# Antibody Fv variants against integration host factor subunit alpha

The target is integration host factor subunit alpha from Marinomonas sp.: MGSLTKADLAENLVDSIGLSKKDAKDLVEGFFDVVRSSLIERQQVKLSGFGNFEVREKSQRPGRNPKTGEEIPITARTVVTFRPGQKLKSKVEDYMQE

The starting Fv, numbered sequentially along each chain: VH: QVQLQESGPGLVKPSETLSLTCTVSGFSVAFNILHWVRQAPGKGLEWLGVILGGVLTQYNTPFTSRLTISVDTSKNQFSLKLSSVTAADTAVYYCARRRSKGLDHWGQGTLVTVSS VL: EIVLTQSPDFQSVTPKEKVTITCRASQSVGNKLHWYQQKPDQSPKLLIKHASQLESGIPSRFSGSGSGTDFTLTINSLEAEDAATYYCQQSFLAHTTFGQGTKLEIK

Every structure and binding outcome here comes from computation, and none has been measured.

1. I'd call heavy-chain R99N/S100T with light-chain H95E a predicted loser for binding the target, by a wide margin. In the starting design, our baseline, heavy-chain Arg99 in CDR-H3 lies against target Asp23 and forms a salt bridge with it, while its neighbour Ser100 just grazes target Asp26. Light-chain His95 in CDR-L3 hydrogen-bonds to target Glu41. The variant has no reliable pose, so I can only infer the cause: it removes a positive charge beside one carboxylate and adds a negative charge beside another. The replacements cannot be judged separately, and none is kept.

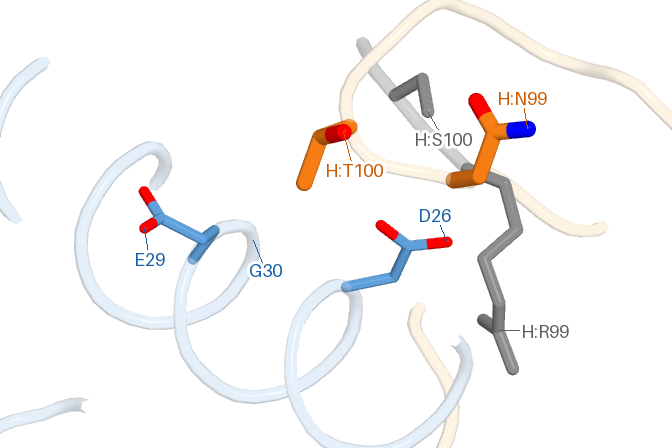
Heavy-chain R99N/S100T with target Asp26, Glu29 and Gly30, the old binder laid onto the new pose, with old side chains gray, new ones orange and target residues blue. The close-ups each come from a single predicted structure, whose polar contacts are dashed; the text counts only contacts that most of the models share.

2. Against the baseline, light-chain A94R likely loses on binding, and the predicted loss is large. Light-chain Ala94 in CDR-L3 rests its methyl group on Asp33 and Val34 of a target helix. An arginine might seem a good partner for that aspartate, but no convincing complex emerges. I suspect there is too little room for a long side chain, whatever its charge. The alanine stays.

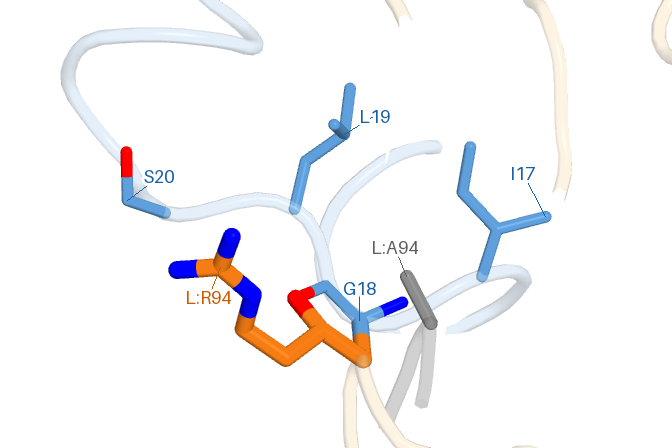
Light-chain A94R with target Ile17, Gly18, Leu19 and Ser20, the old binder laid onto the new pose.

3. If you make heavy-chain R99F in this binder, predicted binding to the target goes down sharply. Phenylalanine offers a surface for packing, but it cannot reproduce the arginine's salt bridge to target Asp23, and the Fv can no longer be placed with confidence. As in variant 1, the result suggests that this acidic patch needs a positive partner. The baseline is unchanged.

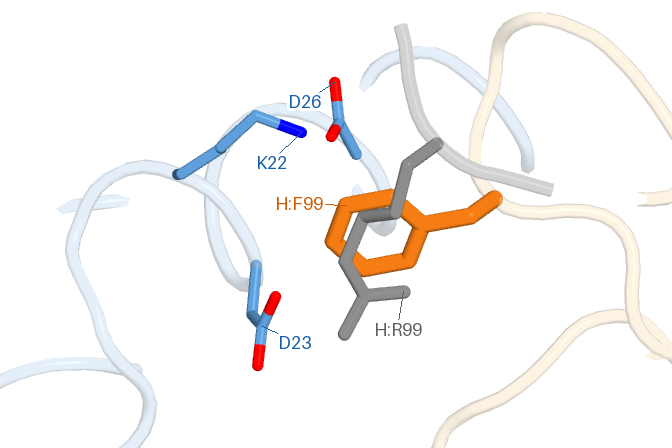
Heavy-chain R99F with target Lys22, Asp23 and Asp26.

4. What heavy-chain R98E with light-chain A94Q/H95K does to predicted binding, relative to the baseline, is reduce it severely. Heavy-chain Arg98 in CDR-H3 forms salt bridges with target Asp26 and Asp33, so a glutamate there would presumably be repelled. The light-chain replacements also enlarge position 94 and remove the histidine that bonds to target Glu41. The new pose is too uncertain to interpret, and any of these changes could contribute. All are dropped.

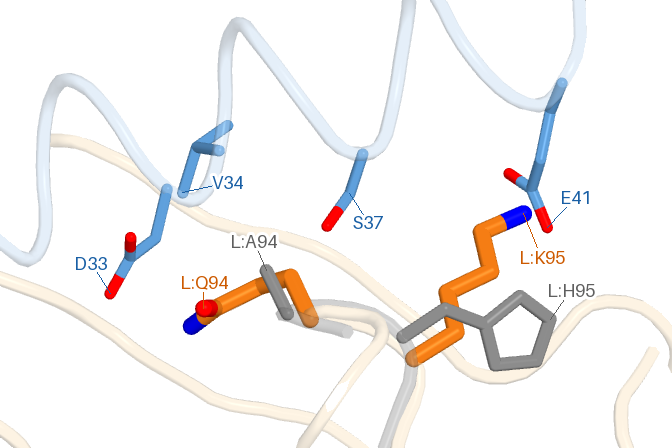
Light-chain A94Q/H95K with target Asp33, Val34, Ser37 and Glu41.

5. With heavy-chain I33L/L56V/Q58H, the modelled association of this binder with the target seems to improve. In CDR-H2, Gln58 offered only a hydrogen bond to target Glu41. The histidine settles against target Ser37, Ser38, Glu41 and Gln43, hydrogen-bonding to all but Ser37. Heavy-chain Val56 covers target Phe31 and Val34 as the leucine did. In CDR-H1, Leu33 trades the isoleucine's contacts with target Asp26 and Leu27 for target Gly30, which heavy-chain Leu52 gives up. The backbone of heavy-chain Thr57 also gains a hydrogen bond to target Ser38, and light-chain His95 now leans on target Glu41. A ring that can both pack and hydrogen-bond looks well suited to this polar end of the helix, though I cannot credit it alone. This variant becomes the baseline.

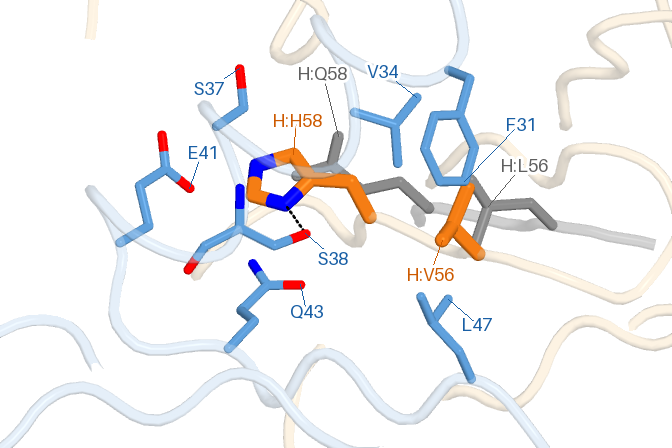
Heavy-chain L56V/Q58H with target Phe31, Val34, Ser37, Ser38, Glu41, Gln43 and Leu47.

6. Following heavy-chain K101Q, the complex with the target is predicted to be about equally stable. Lys101 in CDR-H3 forms a salt bridge with target Asp33, whereas the glutamine only brushes target Asp26 and Asp33. Losing the charge costs little, perhaps because heavy-chain Arg98 can pair with the same aspartate. The baseline keeps its lysine.

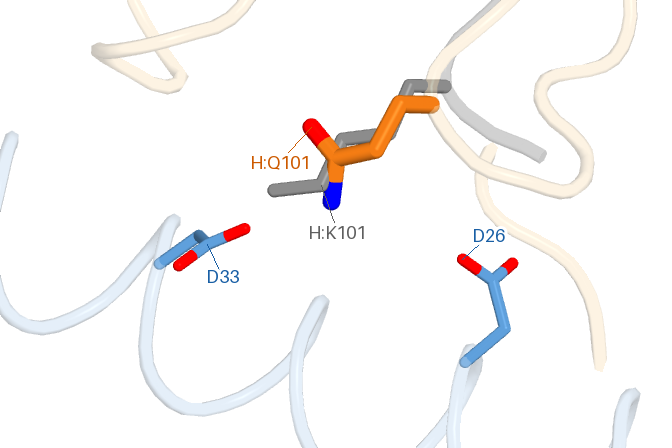
Heavy-chain K101Q with target Asp26 and Asp33.

7. I'd call light-chain A94V a heavy loser for predicted binding to the target. In the current baseline, the alanine sits against target Asp33 and Val34, and its backbone hydrogen-bonds to target Ser37. Valine is only modestly larger, yet the variant finds no dependable binding mode. With the backbone this close to the helix, there is probably no space for a branched side chain. The alanine is retained.

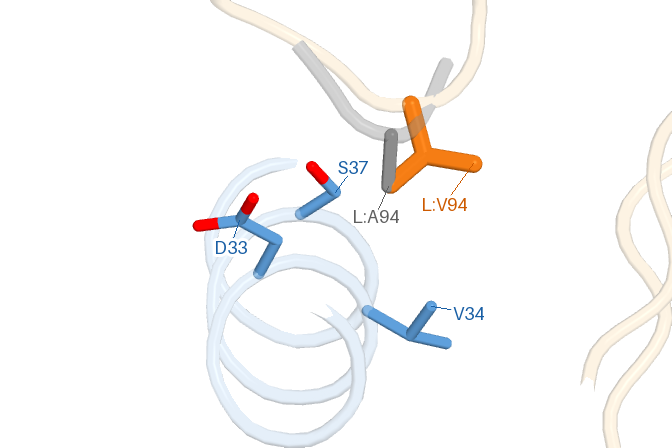
Light-chain A94V with target Asp33, Val34 and Ser37.

8. Against the baseline, heavy-chain S100D likely wins on predicted binding. The serine hydrogen-bonds through its backbone to target Asp26. The aspartate keeps that bond and also reaches target Lys22, packing against it and forming a salt bridge. This does bring a negative charge close to target Asp26, but I infer that pairing with the lysine outweighs the repulsion. The replacement is carried forward.

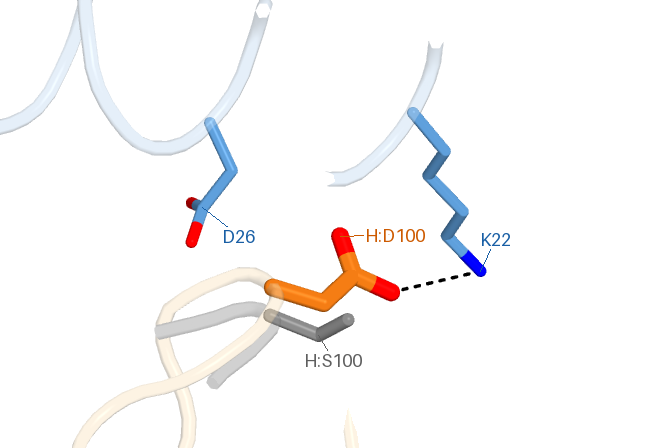
Heavy-chain S100D with target Lys22 and Asp26.

9. If you make heavy-chain V50W, computed binding to the target goes down steeply. Val50 in CDR-H2 makes only glancing contact with target Val34, which might suggest a gap to fill. With tryptophan, however, there is no trustworthy pose. The indole is probably much larger than any space available, and the valine stays.

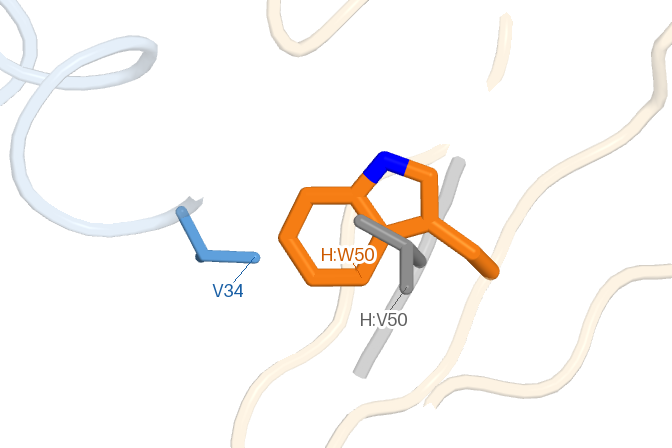
Heavy-chain V50W with target Val34.

10. What heavy-chain V56L/Y59Q with light-chain A94Y does to expected binding is reduce it far below the baseline. Beforehand, heavy-chain Val56 lies on target Phe31 and Val34, and the backbone of heavy-chain Tyr59 hydrogen-bonds to target Gln43. Light-chain Ala94 nestles by target Asp33, Val34 and Ser37. Afterwards, no contacts can be read reliably. My main suspect is the new tyrosine, since arginine and valine each fail at that position on their own, while the starting design accommodates heavy-chain Leu56. This variant does not isolate it, though, and nothing is kept.

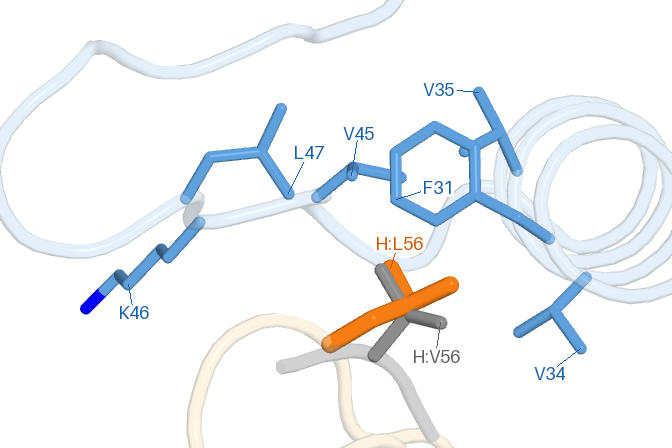
Heavy-chain V56L with target Phe31, Val34, Val35, Val45, Lys46 and Leu47.

11. With heavy-chain K101R, the predicted association with the target seems to improve slightly. The arginine preserves the lysine's salt bridge to target Asp33 and also pairs with target Glu29, a helical turn away. Its broad guanidinium group plausibly spans these carboxylates better than an amine can. The small gain fits variant 6, where removing the charge makes little difference. Heavy-chain Arg101 joins the baseline.

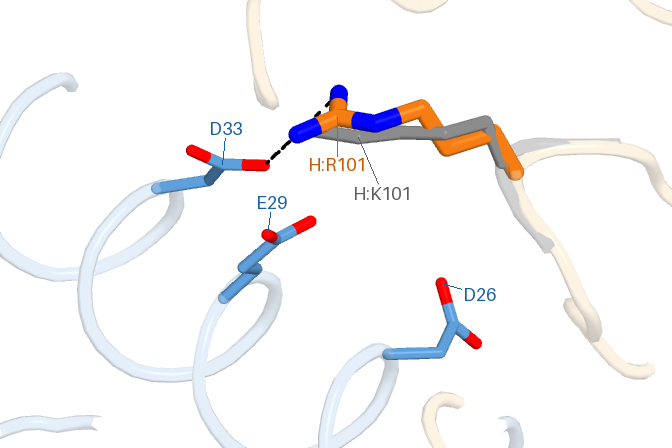
Heavy-chain K101R with target Asp26, Glu29 and Asp33.

12. Following heavy-chain L33S/H58Y/R101Y, the modelled complex is far less stable. The variant gives up the leucine lying over target Gly30, the histidine bonded to target Ser38 and Glu41, and the arginine paired with target Glu29 and Asp33. No well-defined pose results. Given variant 6, lost charge alone seems an unlikely explanation. Poorer packing by serine or the bulk of either tyrosine may matter, but I cannot separate them. The baseline stands.

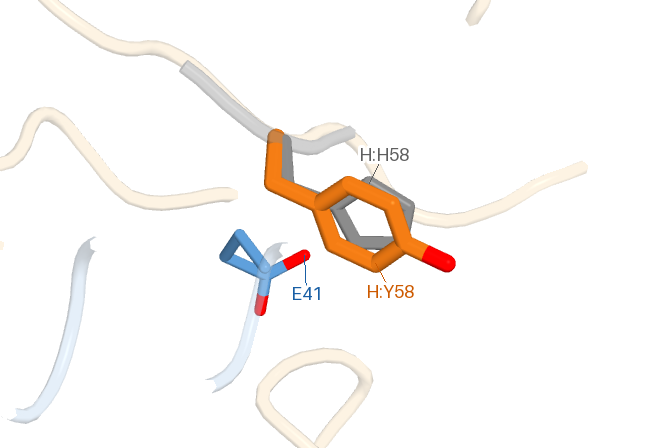
Heavy-chain H58Y with target Glu41, the old binder laid onto the new pose.

13. I'd call heavy-chain V55H a predicted loser for binding, and by a long way. Val55 in CDR-H2 only skims target Phe31 and the strand residues Lys46 and Leu47, and the histidine variant has no credible placement. Such light contacts do not explain so large a loss, although a bigger, more polar ring might crowd the strand or disturb the loop. The valine is kept.

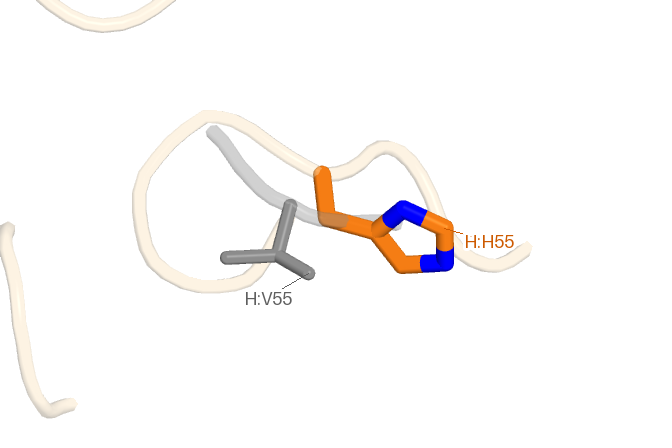
Heavy-chain V55H, the old binder laid onto the new pose, with no target residue near enough to draw.

14. Against the baseline, heavy-chain F31M likely ties on predicted binding. At this CDR-H1 position, methionine rests on target Ile17 just as phenylalanine does, so either hydrophobic side chain appears to serve. Elsewhere, heavy-chain Leu33 picks up target Leu27, and heavy-chain Thr61 hydrogen-bonds to target Glu41. In exchange, heavy-chain Arg98 loses its salt bridge to target Asp33, heavy-chain Arg99 its packing against target Asp23, and light-chain Ala94 its backbone bond to target Ser37. These shifts seem to cancel, and the phenylalanine stays.

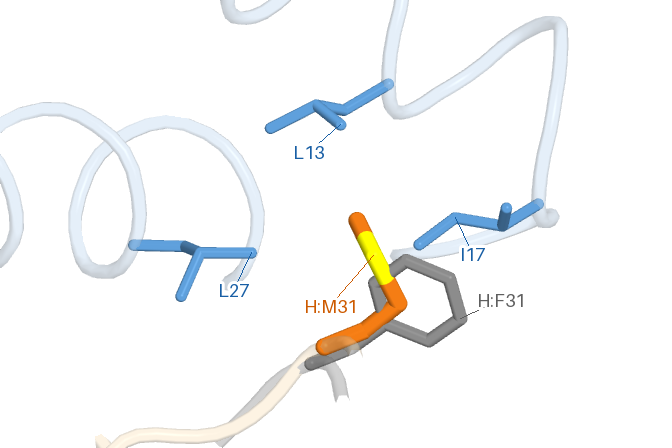
Heavy-chain F31M with target Leu13, Ile17 and Leu27.

The best design overall is variant 11, which carries heavy-chain I33L/L56V/Q58H/S100D/K101R. It is predicted to bind far better than the starting Fv, with moderate confidence in the modelled interface.

Its sequence: VH: QVQLQESGPGLVKPSETLSLTCTVSGFSVAFNLLHWVRQAPGKGLEWLGVILGGVVTHYNTPFTSRLTISVDTSKNQFSLKLSSVTAADTAVYYCARRRDRGLDHWGQGTLVTVSS VL: EIVLTQSPDFQSVTPKEKVTITCRASQSVGNKLHWYQQKPDQSPKLLIKHASQLESGIPSRFSGSGSGTDFTLTINSLEAEDAATYYCQQSFLAHTTFGQGTKLEIK

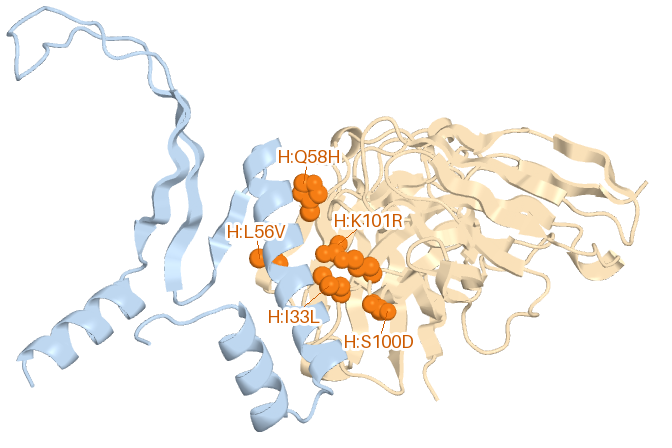
The whole final complex, with the target pale blue, the binder pale orange and the side chains that differ from the start as orange spheres.

Against this target, the predictions favor a CDR-H3 whose charges mirror those along the target helix. That means arginines at heavy-chain 98, 99 and 101 facing target Asp23, Asp26, Glu29 and Asp33, and an aspartate at heavy-chain 100 for target Lys22. Among the arginines, the evidence is most direct for position 99, whereas 101 is a small refinement and 98 is never changed alone.

They also favor hydrophobic side chains at heavy-chain 31, 33, 52 and 56, covering target Ile17, Leu27, Gly30, Phe31 and Val34. The polar patch around target Ser38, Glu41 and Gln43 is met by histidines at heavy-chain 58 and light-chain 95, helped by CDR-H2 backbone hydrogen bonds. Heavy-chain Leu33, Val56 and His58 are supported only as a set.

Finally, the predictions favor staying small where the loops approach the target, with alanine at light-chain 94 and valines at heavy-chain 50 and 55. Avoid adding bulk at those positions, even where the existing contact looks slight, and avoid taking away the positive charge that faces target Asp23.